# Tuning a minibinder against a redoxin domain-containing protein

The target is a redoxin domain-containing protein from Thermoflavifilum.

Target sequence: MKYWPSIWIISLLFVSFSLRATAQDLSKSTQQVFISPQLSLHTLSGGEITLSQALGKHEFELFIFLSPECPLCQNYSVPLNDLYLKFHNYSIAWIGIIPGRGFSDEQIQDFINRYHIRFPVYVDADMQLTHVLGASVTPQVILLNRKGKLLYSGAIDNWAVSLGQQRTIITQHYLQDALNNSLKGIPLTITRTQPVGCYINDF

Starting binder: ETMKEIYIKYYKEFKKKNGKSFDKYLEQYKKYKKEGLSDREIYKKLKKEAKKDGVSFQQVLFLLQFALEQ

In silico complex, binder last:
């Protein structure tokens, strides 16, 4: 048999399959997040701010999802504030986010005052930012670079193992390591962890 | 403070603040689960019940998470 149309057809299917698999793998492996710079956030002064205004011109963007009634947010306020004091002089936008409309401005302000939150806090009243960033619990931290590349998403550290269990010695400092390595231009080895926290009320 | 101490504190504060025990919501969750509802469907129903009761659904949701992970 001297006819080769089947080999040609098999080769074309191989190339097409390889391109689909490569494109699908590349799209799944990319950690790019697009967020409209005009996305609206509510301020605790009763006004609105765009995401672009809240972020400014920082090299890195740190989103910190919080809830005033979440005891894990209350417990994690100390290490969050310590990290803010350590890193606030670097080109990092610190953006506290309250997901949804479940709390009054007074409740949120009381939480900020009581737990000494040192970074700005905004309300994602329609949960557009929460959904785009894929936040599922509070507290959860999400670090992007200025180009929208996802650098880290997850827990602050490994203190909380589950809602019923915590460590006595913290052995993994996920957020601190992500900030340090990002500022040094060192690729992160841990880019995702499962945060332990209170479910975001998305119902 | 341990996670169990945190839970006990919030469980007691729930009853003190709302005049109602959290146990109602746990039993209702178990009932809906037995009826074959998904967790998302159950949480929507419990959110409506919490609103009618004048109770923070975020507090209900935290106590449910803790109870169900035990």
């Amino acid at each position: 048999m001297k006819y080769w149309p089947s080999i040609w057809i098999i080769s074309l299917l191989f190339v097409s399959f390889s391109l689909r698999a490569t494109a699908q793998d590349l799209s799944k492996s990319t950690q790019q997040v697009f967020i409209s710079p005009q996305l609206s956030l509510h301020t605790l002064s009763g006004g609105e701010i765009t995401l672009s205004q809240a972020l400014g011109k920082h090299e890195f963007e740190l989103f910190i999802f919080l809830s005033p009634e979440c005891p894990l947010c209350q417990n994690y306020s100390v290490p969050l504030n310590d990290l803010y004091l350590k890193f606030h002089n670097y080109s990092i936008a610190w953006i506290g986010i309250i997901p949804g409309r479940g709390f009054s401005d007074e409740q949120i302000q009381d939480f900020i005052n009581r737990y000494h939150i040192r970074f700005p806090v905004y309300v994602d009243a329609d949960m557009q930012l929460t959904h785009v960033l894929g936040a599922s619990v509070t507290p959860q931290v999400i670090l992007l670079n200025r180009k929208g590349k996802l650098l880290y998403s997850g827990a602050i550290d490994n203190w909380a193992v589950s809602l019923g269990q915590q460590r006595t010695i913290i052995t993994q400092h996920y957020l601190q390591d992500a900030l340090n390595n990002s500022l040094k231009g060192i690729p992160l080895t841990i880019t995702r962890t499962q945060p332990v926290g209170c479910y975001i009320n998305d119902f | 403070e341990t996670m169990k101490e945190i839970y006990i504190k919030y469980y007691k504060e729930f009853k003190k603040k709302n005049g109602k025990s959290f146990d109602k919501y746990l039993e209702q969750y178990k009932k809906y689960k037995k009826e074959g509802l998904s967790d998302r469907e159950i949480y929507k129903k419990l959110k409506k019940e919490a609103k009618k009761d004048g109770v923070s659904f975020q507090q209900v949701l935290f106590l449910l998470q803790f109870a169900l992970e035990q």

All structures and outcomes here are computed predictions, untested by experiment.

## 1. F57Y

Q: What does F57Y do in binder helix 4?

A: It is expected to hurt. Phenylalanine rests against target N201 and F203. Tyrosine hydrogen-bonds to N201 but leaves F203, while binder R40 and K47 lose their bonds to target D202 and N201, respectively. The hydroxyl seems to disturb more than it adds. The starting design remains the current lead.

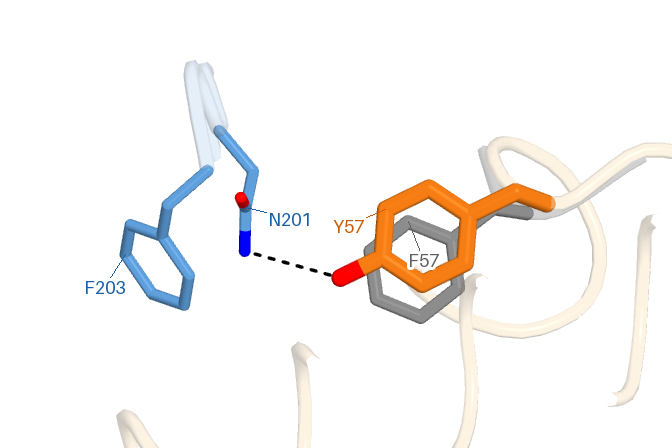
F57Y, with the old side chain gray, the new one orange, and target N201 and F203 blue. Each close-up shows one of several predicted models, with close polar atoms joined by dashes; the discussion ignores those that don't recur across predictions.

## 2. E1Q, Y43N, Q65E, E69S

Q: How does the binder fare with E1Q at its tip, Y43N in helix 3, and Q65E and E69S in helix 4?

A: Together they are expected to hurt badly. Previously, binder Y43 met target F203, binder Q65 and E69 met target L163, and Q65 bonded to the backbone of target G197 and Y199. The mutant cannot be placed reliably, and no single replacement can be blamed.

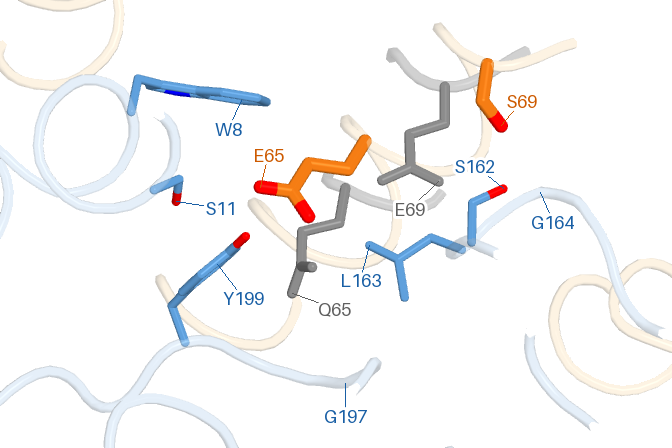
Q65E and E69S, with target residues including L163, G197 and Y199.

## 3. Q59E

Q: What if Q59E adds a charge to helix 4?

A: This is expected to hurt greatly. Both side chains lie against target E69, but glutamate brings like charges together, and they probably repel. Binder T2 and M3 also lose some contacts.

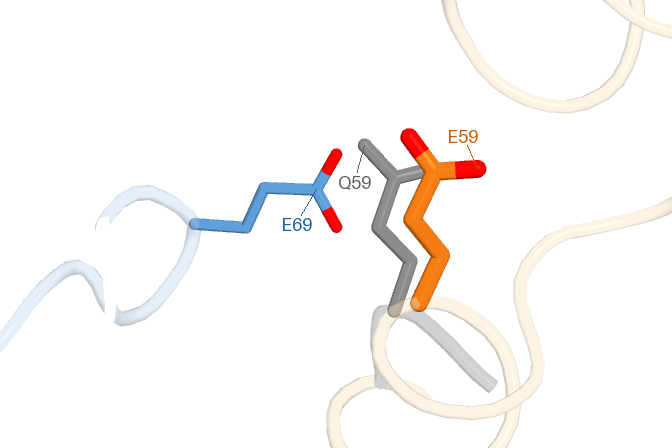
Q59E beside target E69.

## 4. Y10S, F62Y

Q: What comes of pairing Y10S in helix 1 with F62Y in helix 4?

A: The pair is expected to help, and joins the current lead. Serine only grazes target P71, giving up tyrosine's packing there and its hydrogen bond to target Q74. Binder Y62 keeps target P71 and C198 but leaves L72. These losses do not explain the gain.

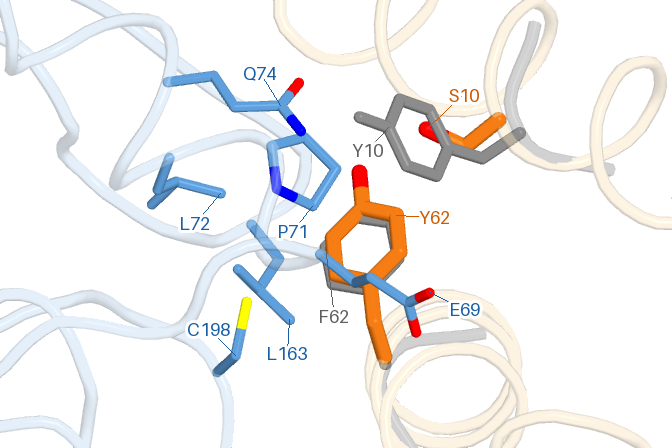
F62Y and Y10S, with target P71, L72, Q74 and C198.

## 5. Q59Y, F66Y

Q: How does helix 4 take the tyrosines of Q59Y and F66Y?

A: They are expected to hurt severely. Binder Q59 lay against target E69, and binder F66 against target L163 and G164. The mutant has no dependable placement, so the role of each tyrosine is unclear.

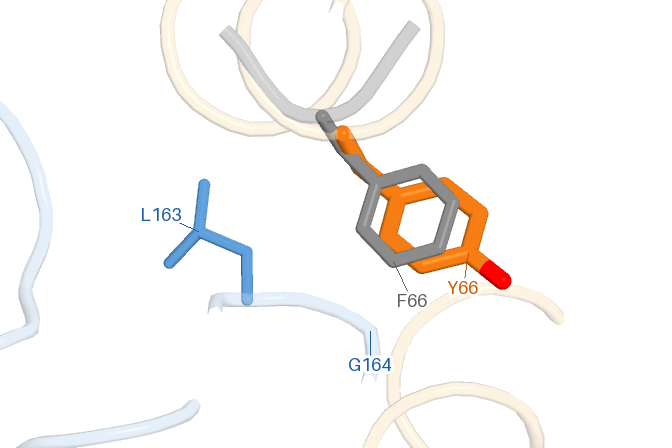
F66Y with target L163 and G164.

## 6. M3Y, Q59Y

Q: And if Q59Y comes with M3Y in helix 1?

A: This mutant is also expected to hurt greatly, and its position is uncertain. Binder M3 nestled among target L72, W159, A160 and L163 through Q166. A rigid ring may fit there poorly, though Q59Y could be responsible instead.

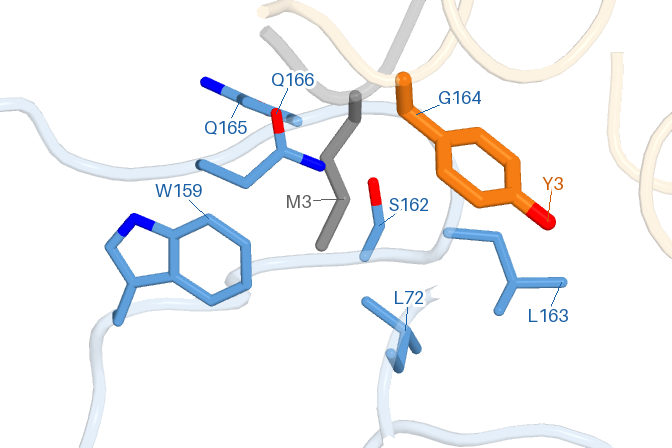
M3Y with target L72, W159 and S162 through Q166.

## 7. M3Y, I6A, S56W, F66L

Q: What follows from M3Y and I6A in helix 1, S56W in a loop, and F66L in helix 4?

A: The set is expected to hurt badly. Besides altering binder M3 and F66, it trims I6, which touched target P71, and removes the serine that hydrogen-bonded to target E69. No trustworthy arrangement emerges to separate these effects.

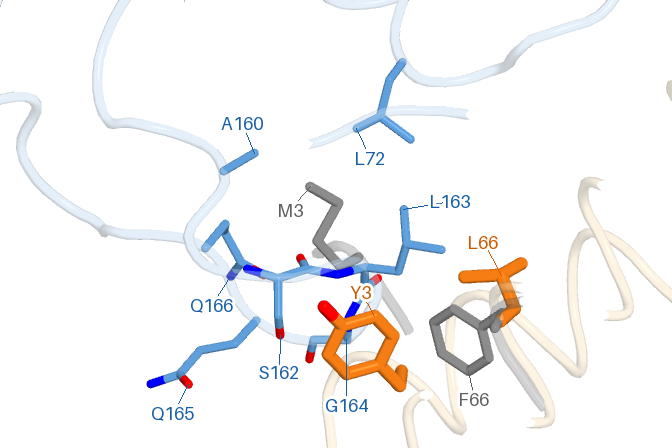
M3Y and F66L laid onto the earlier design's pose, with target L72, A160 and S162 through Q166.

## 8. F66S

Q: What does F66S do alone?

A: It is expected to hurt severely, leaving the binder's placement unresolved. Small, polar serine probably cannot cover target L163 and G164 as the ring did.

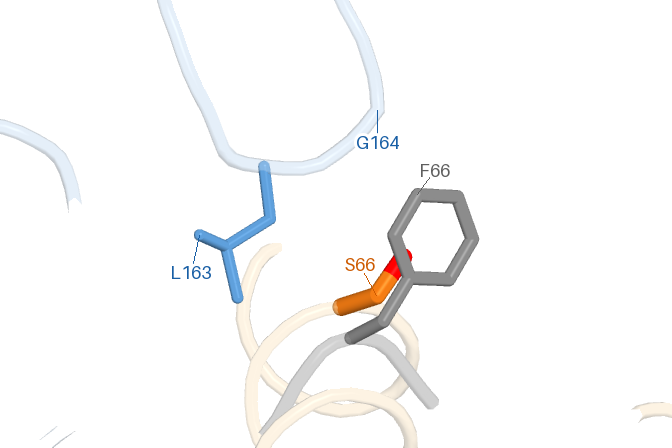
F66S with target L163 and G164.

## 9. S10W, K47Q

Q: How do S10W in helix 1 and K47Q in helix 3 compare with the current lead?

A: They are expected to hurt. Tryptophan reaches target E69 and P71, while glutamine keeps lysine's hydrogen bonds to target N201 and F203 but not its packing. Binder T2 and M3 lose contacts too, so the losses may outweigh the added surface.

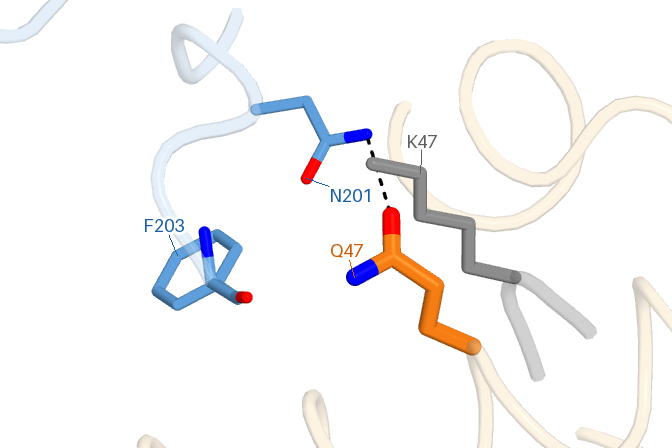
K47Q with target N201 and F203.

## 10. M3L

Q: What happens with M3L in helix 1?

A: The replacement is expected to help, and is carried forward. Leucine loses target L72 but keeps W159, A160 and L163 through Q166, including the backbone hydrogen bond to Q166. Its less flexible hydrophobic chain may settle more easily against this loop, although the contacts alone show no gain.

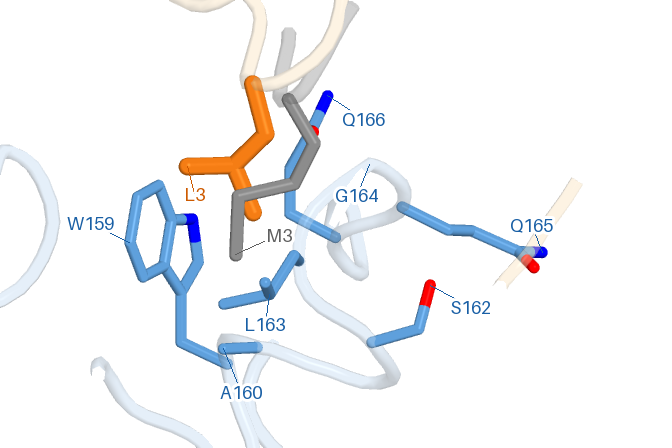
M3L with target W159, A160 and S162 through Q166.

## 11. Y11K, L61N, F66Y, A67V

Q: What about Y11K in helix 1 with L61N, F66Y and A67V in helix 4?

A: This combination is expected to help, and becomes the current lead. Where leucine leaned on target Y199, asparagine hydrogen-bonds to its backbone and to target N201. Binder Y66 still covers target L163 and G164, and positions 11 and 67 make no lasting contact before or after.

Elsewhere, binder K17 gains a salt bridge to target E69, while binder K47 and Q58 lose their bonds to N201 and Y199, respectively. The new amide plausibly suits these polar groups, but its contribution is not isolated.

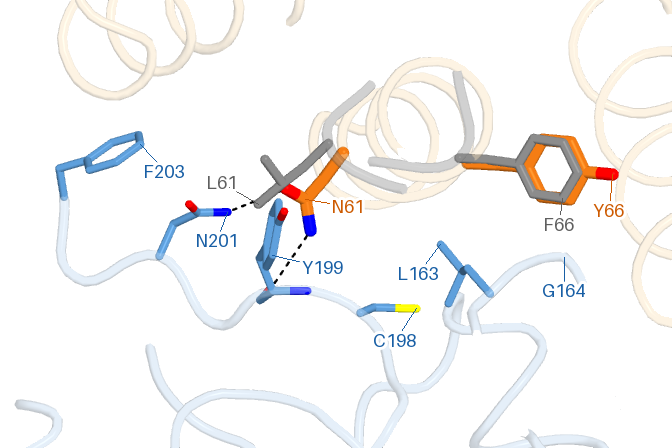
L61N and F66Y, with target L163, G164, Y199 and N201.

## 12. K47S, N61Q, Q65A, E69D

Q: Where do K47S in helix 3 and N61Q, Q65A and E69D in helix 4 take the binder?

A: They are expected to hurt greatly. Alanine loses glutamine's bonds to the backbone of target G197 and Y199. Binder Q61 and S47 likewise lose bonds to the backbone of target Y199 and F203. Binder D69 gains bonds to target S162 and G164, apparently too little compensation.

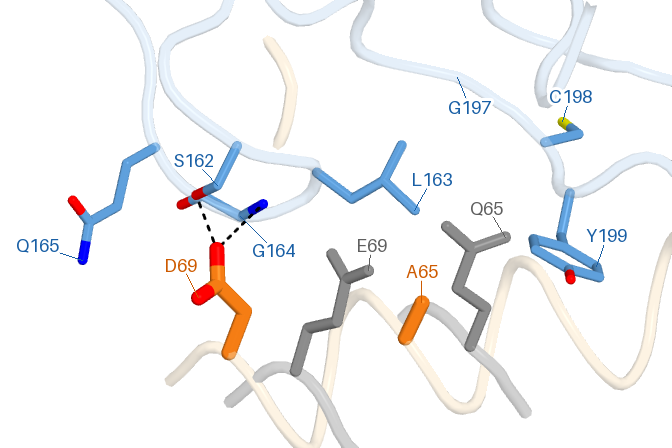
Q65A and E69D, with target S162, L163, G164, G197 and Y199.

## 13. T2K

Q: Does T2K, in the binder's opening loop, make a difference?

A: It is expected to change little, so the current lead stays. Packing against target Q166 gives way to a hydrogen bond with target N75, and binder K17 loses its salt bridge. These changes may roughly cancel.

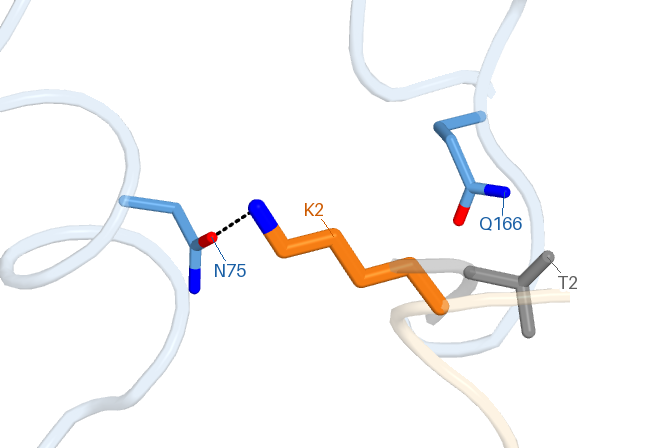
T2K with target N75 and Q166.

## 14. F57G

Q: What is the effect of F57G in helix 4?

A: Glycine is expected to hurt badly, and no reliable complex is predicted. It removes the ring that lay against target N201 and F203, and may also loosen the helix.

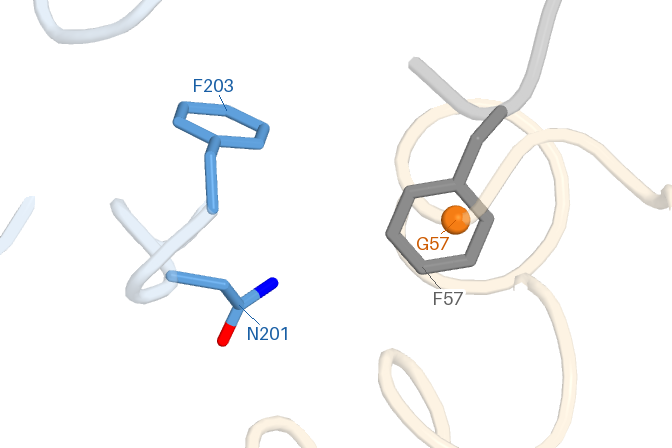
F57G with target N201 and F203.

## 15. K4L

Q: How does K4L in helix 1 fare?

A: It is expected neither to help nor to hurt much, and is not kept. Lysine only brushed target G164, and leucine finds no steady partner, suggesting a peripheral position.

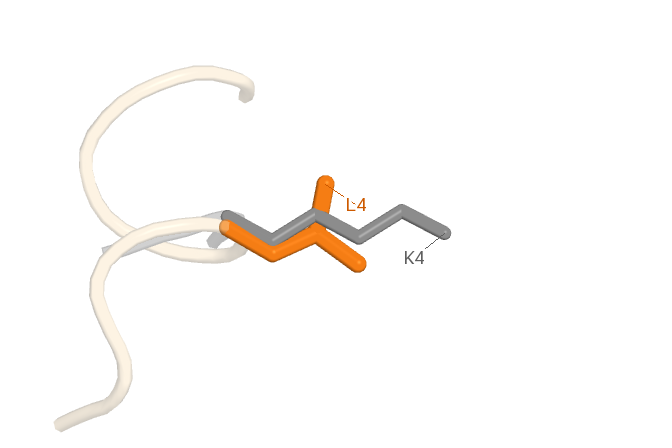
K4L, with no target residue near enough to draw.

## 16. K4F, Q58K

Q: What if K4F accompanies Q58K in helix 4?

A: The pair is expected to hurt severely, with no clear docking position. Binder Q58 touched target E69 and F103, whereas K4 hardly reached the target. Since K4L was tolerated, Q58K is the likelier cause, though it is not tested alone.

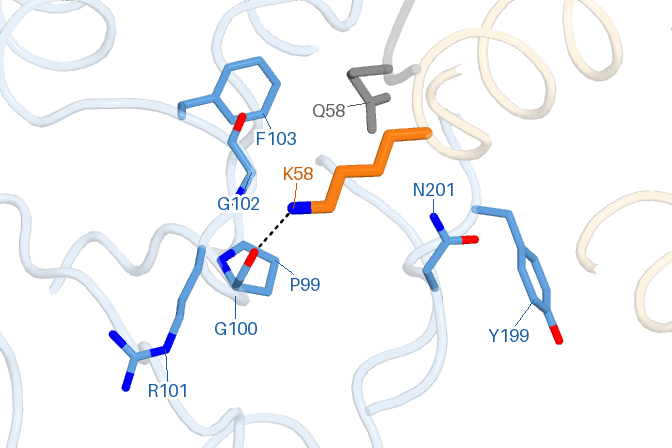
Q58K with target P99 through F103, Y199 and N201.

## 17. Q59Y, N61L

Q: What do Q59Y and the reversion N61L do in helix 4?

A: They are expected to hurt, and the current lead stands. Tyrosine scarcely meets target E69, which also loses its contacts with binder K17 and Q58. Leucine restores packing against target Y199 but cannot make asparagine's hydrogen bonds. Either replacement could contribute.

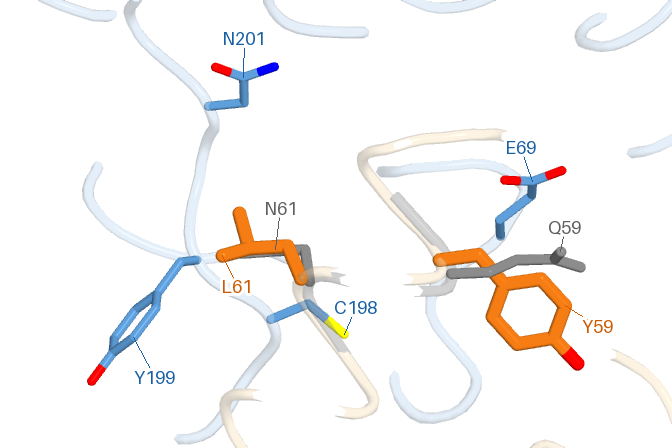
N61L and Q59Y, with target E69, C198, Y199 and N201.

## What this target wants

The best design carries M3L, Y10S, Y11K, L61N, F62Y, F66Y and A67V. It is predicted to be far better than the start, with a confidently modelled interface.

Final binder: ETLKEIYIKSKKEFKKKNGKSFDKYLEQYKKYKKEGLSDREIYKKLKKEAKKDGVSFQQVNYLLQYVLEQ

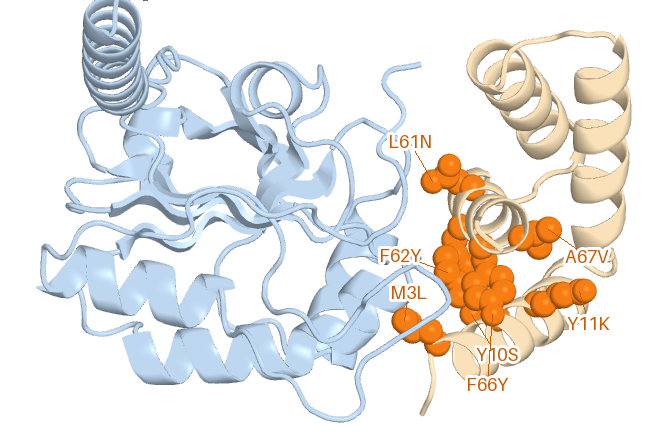
The final complex, with the target pale blue, the binder pale orange, and side chains that differ from the start as orange spheres.

Against the target loop from W159 to Q166, the predictions favor leucine at binder position 3 and an aromatic ring at 66. Binder Y62, which arrived together with S10, spans target P71, L163 and C198.

Along target G197 to F203, they favor phenylalanine at binder position 57, supported by Y43 and K47. The amides of binder N61 and Q65 appear well suited to bonding with the target backbone, though that evidence comes from combined replacements. Near target E69, the favored design keeps neutral glutamines at binder positions 58 and 59, a hydrogen bond from S56 and a salt bridge from K17.

The predictions argue most directly against a negative charge at binder position 59, serine at 66, and glycine or tyrosine at 57. Tyrosine at 3 or 59 and lysine at 58 also look unfavorable, but appear only in combinations.